The target is methionyl-tRNA formyltransferase, possibly just one domain of it, and the binder is a small designed protein of 65 residues.

Target sequence: MIKVMIVGQKWLAEQLLKLCASMEGIDVVMVSAPHIDDRTAVLANNLLIPVMTHGKTLLAEDVPNGIDIMLMAHAHCFINDDARAKVKHGAVGYHPSLLPAYKGKTAIADAFVAGETLTGGSLYQLDDGWDTGLVIDQASVTISSDDTIKSLWQGKLAPLGLELFERYLKEMK

Starting binder, which serves as the first baseline: SELMRILRSAIRTISNDRKRKAAEELLDLKEFYRNGEENPDDDVFTFDDEEELDEIVRSILSKIL

The two are predicted to dock like this:
Amino acid sequence: MIKVMIVGQKWLAEQLLKLCASMEGIDVVMVSAPHIDDRTAVLANNLLIPVMTHGKTLLAEDVPNGIDIMLMAHAHCFINDDARAKVKHGAVGYHPSLLPAYKGKTAIADAFVAGETLTGGSLYQLDDGWDTGLVIDQASVTISSDDTIKSLWQGKLAPLGLELFERYLKEMK
Amino acid sequence: SELMRILRSAIRTISNDRKRKAAEELLDLKEFYRNGEENPDDDVFTFDDEEELDEIVRSILSKIL
């Protein structure tokens, strides 16, 4: 069993939890969300998975022992070095750009307003910096003439993030 | 607010379709947040409060206008 901790919120974290719960050999042992009413926290409670909440920083004392991998999905918190070191394979996040292009929290909008015809998403290994970790996997999507920032996220980039997490988890097993 | 009216007026004059759409989306998001409305579009950006949202909106608008 691969023991997983999910840290995040909203649609992508909720879908990642659903995905992990459906996979043989994956055991989600903790979910951390910014508040108890987040859809990911609610789903975890319904699945009888332990739930915690976090502030701006996740500390080592917040991380259960024996976690194999931490998955960051739409997370808005910093993972302390000691917390990350507690996890056997560290932490993996998703960034909605073709890293190293368009780092930062406005990446979707930046690519869109720059007139790009392609953008994409990247899975990356968290390190000490912001958006500076090793890119593990990535894939591109087209930006269509009828896209908005919302449709690009909801229709293309968020589903891509879930696909990349699925590929990662299947290769770990 | 008067600033919002000025921004909406300026945005309507943008000829680039993507930039105009993006600017309108950002102002709509800001209004939804200020009115306390639940908005599924807030999934696109991660922010904890209005100050963070304003920083995001200003950052993107500076690239449009």
């Amino acid at each position: 069993m691969i023991k997983v901790m999910i840290v995040g919120q909203k649609w992508l974290a909720e879908q990642l939890l659903k995905l992990c719960a459906s996979m043989e050999g994956i055991d989600v042992v903790m979910v951390s969300a910014p508040h108890i009413d987040d859809r990911t926290a609610v789903l975890a409670n319904n699945l009888l998975i332990p739930v915690m909440t976090h502030g701006k920083t996740l500390l080592a004392e917040d991380v259960p022992n024996g976690i194999d991998i931490m998955l960051m999905a739409h997370a808005h918190c910093f993972i302390n070095d000691d917390a990350r070191a507690k996890v056997k394979h560290g932490a993996v996040g998703y960034h909605p750009s073709l890293l190293p292009a368009y780092k930062g929290k406005t990446a979707i909008a930046d690519a869109f307003v720059a007139g790009e015809t392609l953008t994409g998403g990247s899975l990356y290994q968290l390190d000490d910096g912001w958006d500076t970790g090793l890119v593990i996997d990535q894939a591109s999507v087209t930006i269509s003439s009828d896209d908005t920032i919302k449709s690009l996220w909801q229709g293309k980039l968020a589903p891509l993030g879930l696909e990349l997490f699925e590929r990662y988890l299947k290769e770990m097993k | 607010s008067e600033l919002m009216r000025i921004l909406r007026s300026a945005i309507r004059t943008i000829s680039n379709d993507r930039k105009r759409k993006a600017a309108e989306e950002l102002l709509d998001l800001k209004e939804f947040y200020r009115n306390g409305e639940e908005n599924p579009d807030d999934d696109v950006f991660t922010f904890d409060d209005e100050e963070e949202l304003d920083e995001i909106v200003r950052s993107i608008l500076s690239k449009i206008l």

Every structure and every verdict here comes from computation, with the score of a predicted interface standing in for any measurement of binding.

What happens when the binder takes three mutations at once: D42Y in a loop, with I56Y and K63H in helix 3? By the score, this candidate is level with the baseline, which stays as it is. In the baseline, the binder's I56 packs against the target's K105, and Y56 keeps that contact while adding T106. K63 forms a salt bridge with the target's D110, whereas H63 keeps only a hydrogen bond to it. Position 42 goes from a faint touch on K10 to no lasting contact. Elsewhere K21 gains packing on F112, while A22 loses its own packing there and F45 loses A109. The likely reading is that small gains and losses cancel, though three mutations together can't be told apart.

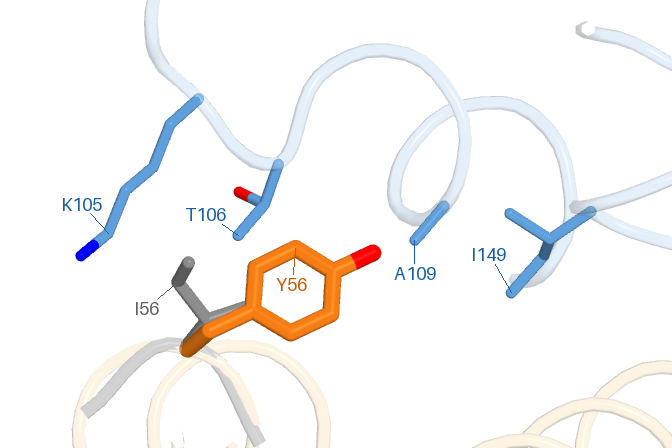
I56Y beside the target's K105, T106, A109 and I149, with the old side chain in gray, the new one in orange and the target's residues in blue. Throughout, dashed lines are the polar contacts of just the one model drawn; the text follows the consensus of the predictions, so the two can differ.

Suppose we change one residue further along helix 3, S59D. Does a new negative charge there matter? The score hardly separates this candidate from the baseline, so nothing is carried forward. S59 only grazes the target's T106, and D59 does the same. The charge probably finds little to act on, since no charged target residue is in contact with it.

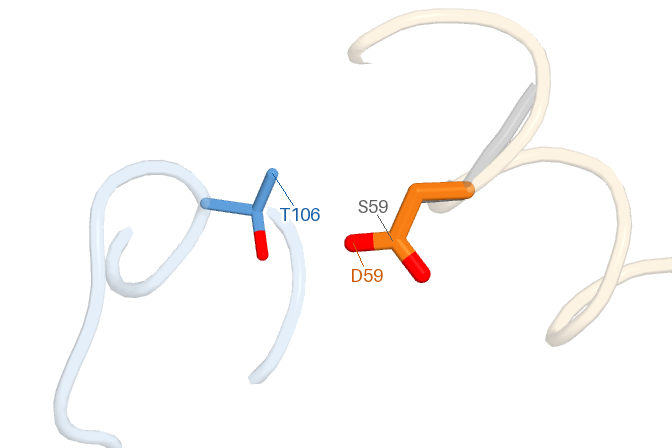
S59D, with the target's T106.

Near the end of helix 3, what does an aromatic ring do in place of a branched aliphatic side chain, as in I64Y? The candidate is far inferior by the score, and the baseline keeps its isoleucine. Yet Y64 packs on the target's V113 just as I64 does. Around it, K19 gains V113, V44 gains I108 and F45 gains T106, while R18 loses I143, D43 loses K10 and K21 loses its hydrogen bond to the backbone of S145. The larger, partly polar ring may suit this spot less well than isoleucine, but the contacts alone don't account for so large a drop.

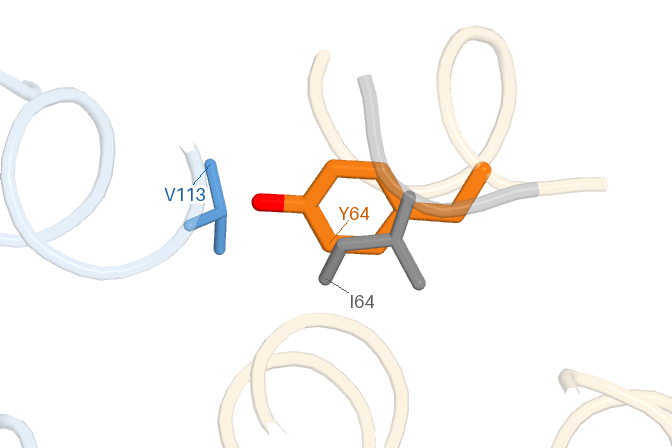
I64Y, with the target's V113.

Now to the middle of helix 2, where the binder has a small alanine. What does A22H do? By the score it falls far below the baseline, and the alanine stays. A22 packs against the target's F112, but the model can't settle on a position for H22. A bulky, polar ring is probably a poor replacement for a small nonpolar side chain that already rests against an aromatic residue.

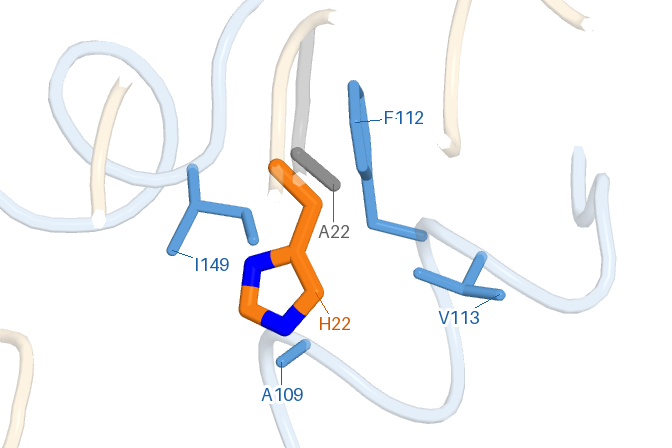
A22H, with the target's A109, F112, V113 and I149.

Does the lysine at position 63 in helix 3 need its charge? K63Q puts the question directly. The candidate comes out about even with the baseline, which doesn't change. K63 packs on the target's D110 and forms a salt bridge with it. Q63 gives up the salt bridge but still hydrogen-bonds to D110, and it packs on V113 as well. T46, in a loop, loses its hydrogen bond to H74. A neutral polar side chain seems able to replace most of what the lysine offers here.

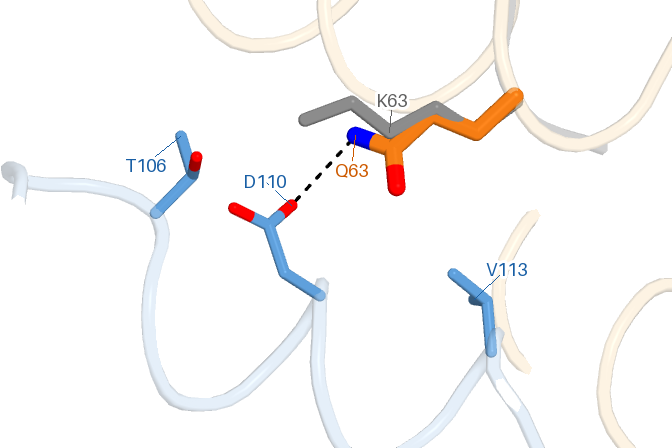
K63Q, with the target's T106, D110 and V113.

What if helix 2 takes A22W while helix 3 takes I60L and K63E? This candidate scores far worse than the baseline, and none of the three is kept. W22 reaches the target's A109, V113 and I149, but L60 loses the packing that I60 has on T106 and A109, and E63 loses both the packing and the salt bridge with D110. The whole pose shifts as well: D48 and E52 now form salt bridges with K105, and I56 no longer packs on that residue. One plausible contributor is E63, whose negative charge would be repelled by D110, but this combination doesn't show which mutation does the damage.

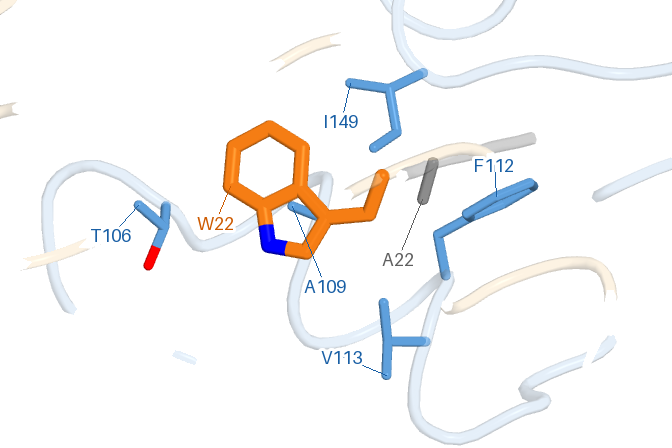
A22W, with the target's T106, A109, F112, V113 and I149.

In the loop ahead of helix 3, what does a long positive side chain bring in place of a proline, as in P40R? The candidate matches the baseline by the score, and the proline remains. P40 has no lasting contact with the target, and R40 only brushes K10. The backbone of D42 gains a hydrogen bond to Q154, while D43 loses its packing on K10 and its backbone hydrogen bond to H74. Arginine and K10 carry the same charge, so there is little reason to expect a firm contact between them.

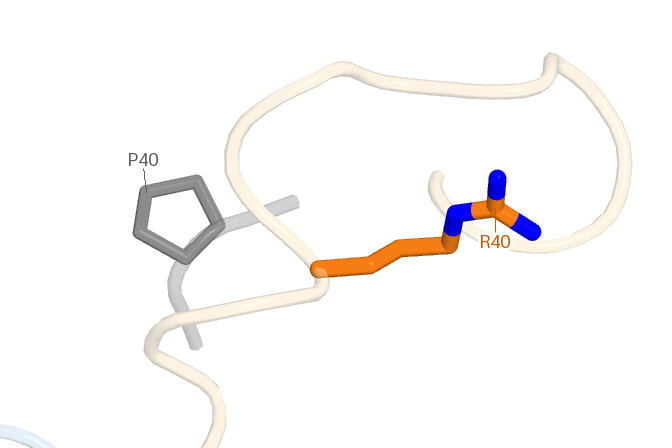
P40R, where no target residue is close enough to be drawn.

At position 52 in helix 3 the binder has a glutamate. What happens if a large aromatic side chain takes over, E52W? The candidate is inferior by the score, and the glutamate stays. E52 forms a salt bridge with the target's K56 and a hydrogen bond to H76. W52 gives up both and packs on H76 and K105 instead. K63 picks up a hydrogen bond to T106, while D43 loses its backbone bond to H74 and F45 loses A109. Packing probably doesn't make up for the lost charge pairing beside a lysine.

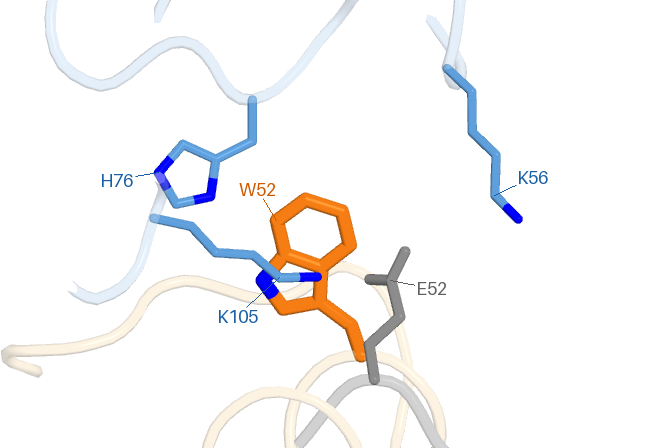
E52W, with the target's K56, H76 and K105.

And if the same position keeps a charge but reverses its sign, E52R? That candidate is far inferior by the score, and the baseline holds. R52 merely touches H76, and both the salt bridge with K56 and the hydrogen bond to H76 are gone. L26 gains packing on I149, but R18 loses I143 and K63 loses its packing on D110. The simplest inference is that a positive side chain is repelled by K56, where a negative one is attracted.

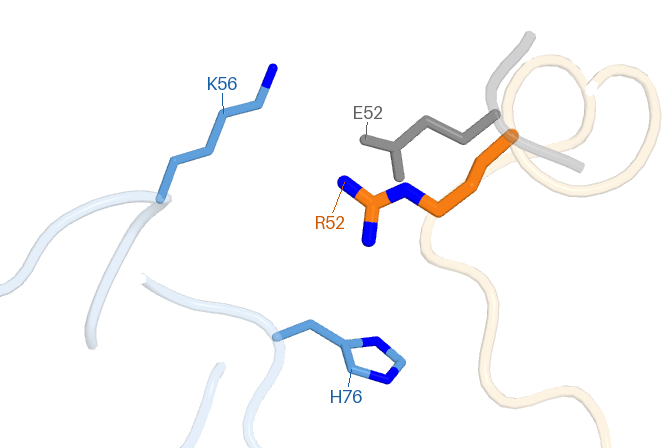
E52R, with the target's K56 and H76.

What do we get from K19F in helix 2 combined with E52D and I60K in helix 3? By the score, a candidate far below the baseline, so all three are dropped. There are new contacts to point to: F19 packs on the target's V113, which K19 only grazes, D52 forms a salt bridge with K105, and K60 forms one with D110. The costs are E52's salt bridge with K56 and I60's packing on T106 and A109, along with V44's packing on W153 and F45's on A109. Perhaps the new charge pairs don't repay the lost nonpolar packing, but the three mutations can't be separated.

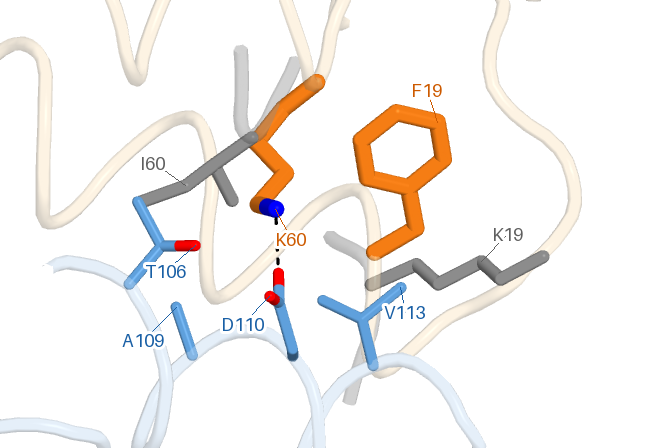
I60K and K19F, with the target's T106, A109, D110 and V113.

We have seen tryptophan at position 22 in company. What does A22W do alone? It leaves the candidate far inferior to the baseline by the score, so this mutation is enough by itself to bring a large loss. W22 packs on four target residues, A109, F112, V113 and I149, where A22 packs only on F112. Meanwhile F45 loses A109 and K63 loses its packing on D110. Histidine fares badly here too, so the likely problem is bulk: the space between helix 2 and the target seems to suit a small side chain.

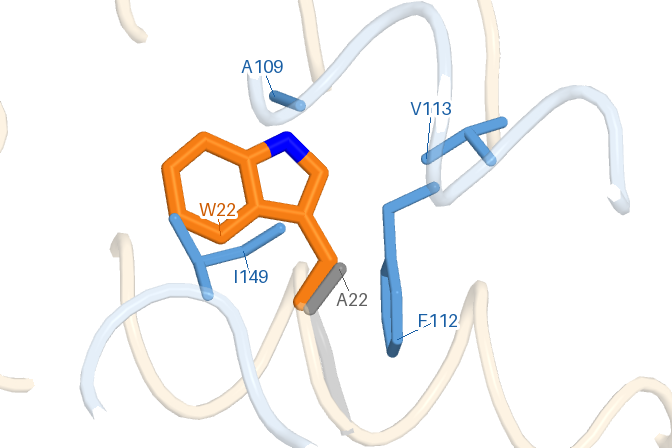
A22W on its own, with the target's A109, F112, V113 and I149.

How much depends on the aspartate at position 43, in the loop? D43S tests it. The candidate is on a par with the baseline, and the aspartate stays. D43 packs on the target's K10, H74 and W153, and its backbone hydrogen-bonds to H74. S43 touches those three residues only lightly. The smaller side chain has less to offer, yet the score hardly responds, which suggests that these contacts contribute little to it.

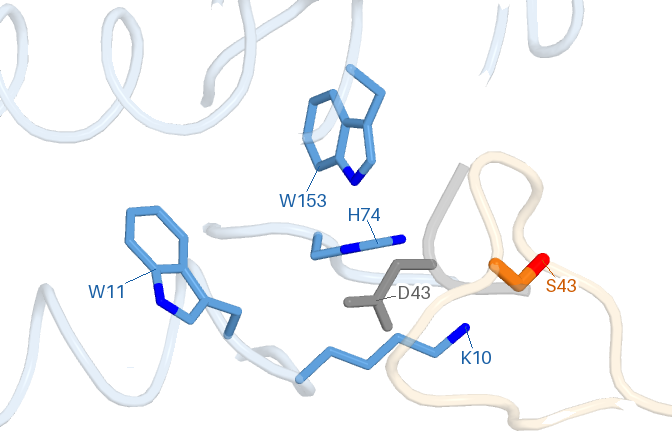
D43S, with the target's K10, W11, H74 and W153.

What if two loop mutations, P40D and D42W, are joined by I60V in helix 3? This candidate is superior by the score, and all three mutations carry forward into a new baseline. D40 lightly touches the target's R39 and Q154, where P40 has no lasting contact. W42 packs on K150, while D42 only grazes K10. V60 keeps the packing on T106 and A109 that I60 has. V44 also gains I108, and F45 gains T106. A plausible reason is that the loop now offers a negative charge near an arginine and a broad aromatic surface against K150, but the credit belongs to the three together.

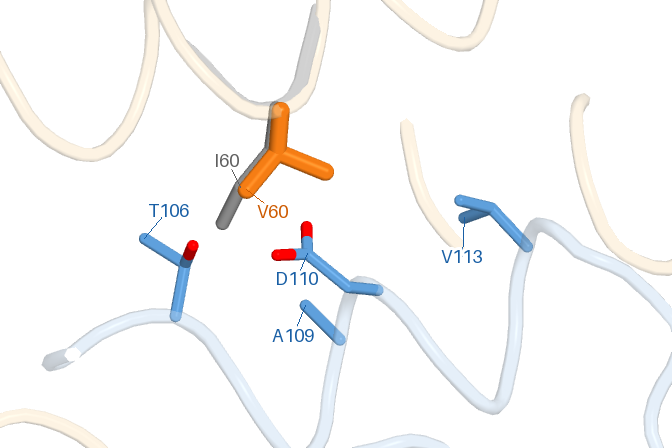
I60V, with the target's T106, A109, D110 and V113.

On that new baseline, what can A23L do, in helix 2, at a position with no lasting contact with the target? The candidate is again superior by the score, and L23 joins the baseline. The leucine doesn't touch the target either. Nearby, K21 gains packing on F112 and F45 gains I149, while R18 loses I143, D43 loses W153 and F45 loses T106. These mixed changes don't explain the gain. A larger nonpolar side chain might steady the binder itself, but that is only a guess.

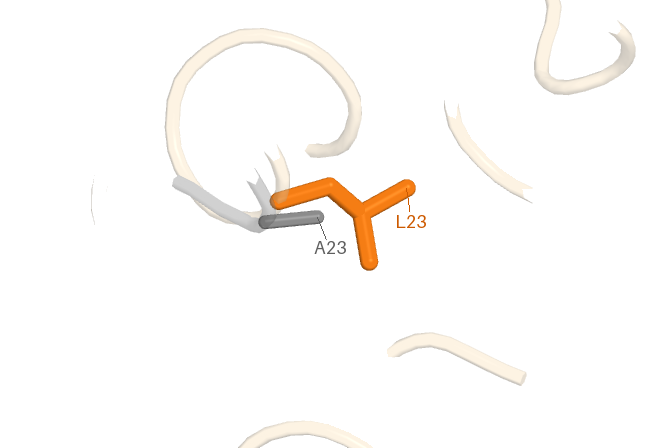
A23L, where no target residue is close enough to be drawn.

Still in helix 2, does a nonpolar side chain at position 19 help, as in K19L? By the score there is next to nothing between this candidate and the baseline, so the lysine stays. K19 only grazes the target's V113, while L19 packs on it, as one nonpolar side chain readily does on another. K21 loses its packing on F112, which may offset the gain.

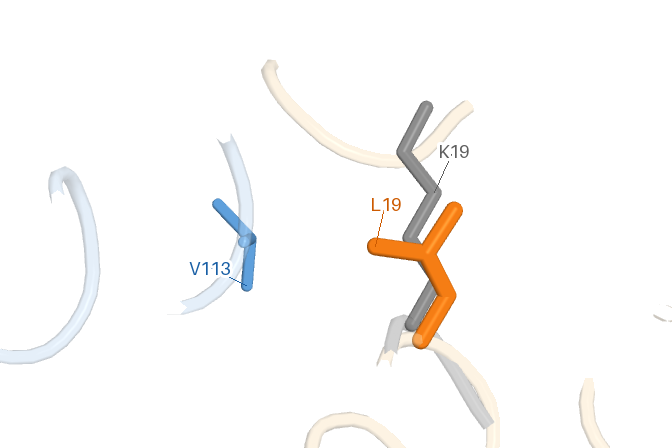
K19L, with the target's V113.

What follows from E25K in helix 2, D41E in the loop and S59N in helix 3, taken together? The candidate is inferior by the score, and the baseline keeps all three of its own residues. E25 hydrogen-bonds to the target's T148 and to the backbone of I149 and K150, and packs on T148 and I149. K25 has no lasting contact. E41 gains a salt bridge with R39, but D41's backbone bond to Q154 and D40's salt bridge with R39 disappear. N59 gains a hydrogen bond to T106 and packs on it. The lost network at position 25, where a lysine now sits near K150, is a likely contributor, though the trio doesn't prove it.

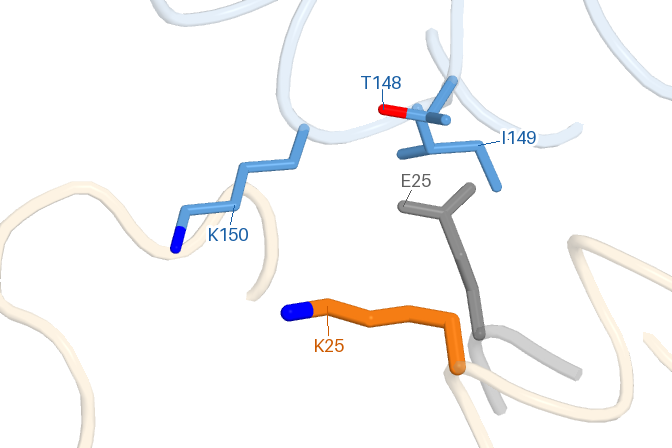
E25K, with the target's T148, I149 and K150.

So which design stands at the end? It is the starting binder with P40D, D42W, I60V and A23L, and it is far superior to the start by the score.

Best design: SELMRILRSAIRTISNDRKRKALEELLDLKEFYRNGEENDDWDVFTFDDEEELDEIVRSVLSKIL

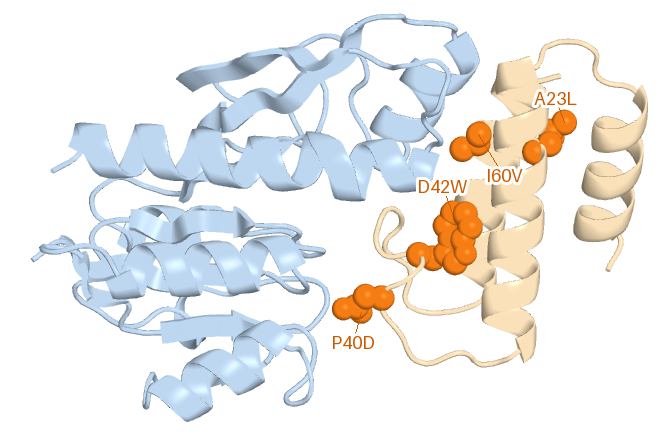
The whole complex, with the target in pale blue, the binder in pale orange and the side chains that differ from the start as orange spheres.

What, then, does this target want from a binder? The predictions favor a helix 2 that stays slim at position 22, where alanine rests on F112 and both histidine and tryptophan score far worse. They favor glutamate at position 25, facing T148 to K150, though lysine was tried there only alongside other mutations. R18 and K21 also reach the target's backbone from this helix, but neither was ever varied.

In helix 3, the clearest need is a glutamate at position 52, near K56 and H76. Tryptophan is worse there and arginine far worse, while the shorter aspartate appeared only in a poor combination. Position 64 favors isoleucine over tyrosine against V113. Position 60 appears to want a branched nonpolar side chain against T106 and A109: valine belongs to a favored trio, while leucine and lysine appeared only in poor ones. Position 63, facing D110, accepts lysine or glutamine about equally, and a negative charge there looks unwise, though it was never tested alone.

In the loop, aspartate at 40 and tryptophan at 42 are favored as part of a trio, near R39 and K150, while position 43 tolerates serine. Leucine at 23 helps without touching the target, a reminder that contacts don't tell the whole story. What to avoid, as far as these predictions go, is bulk where helix 2 lies close to the target, and positive charge beside the target's lysines.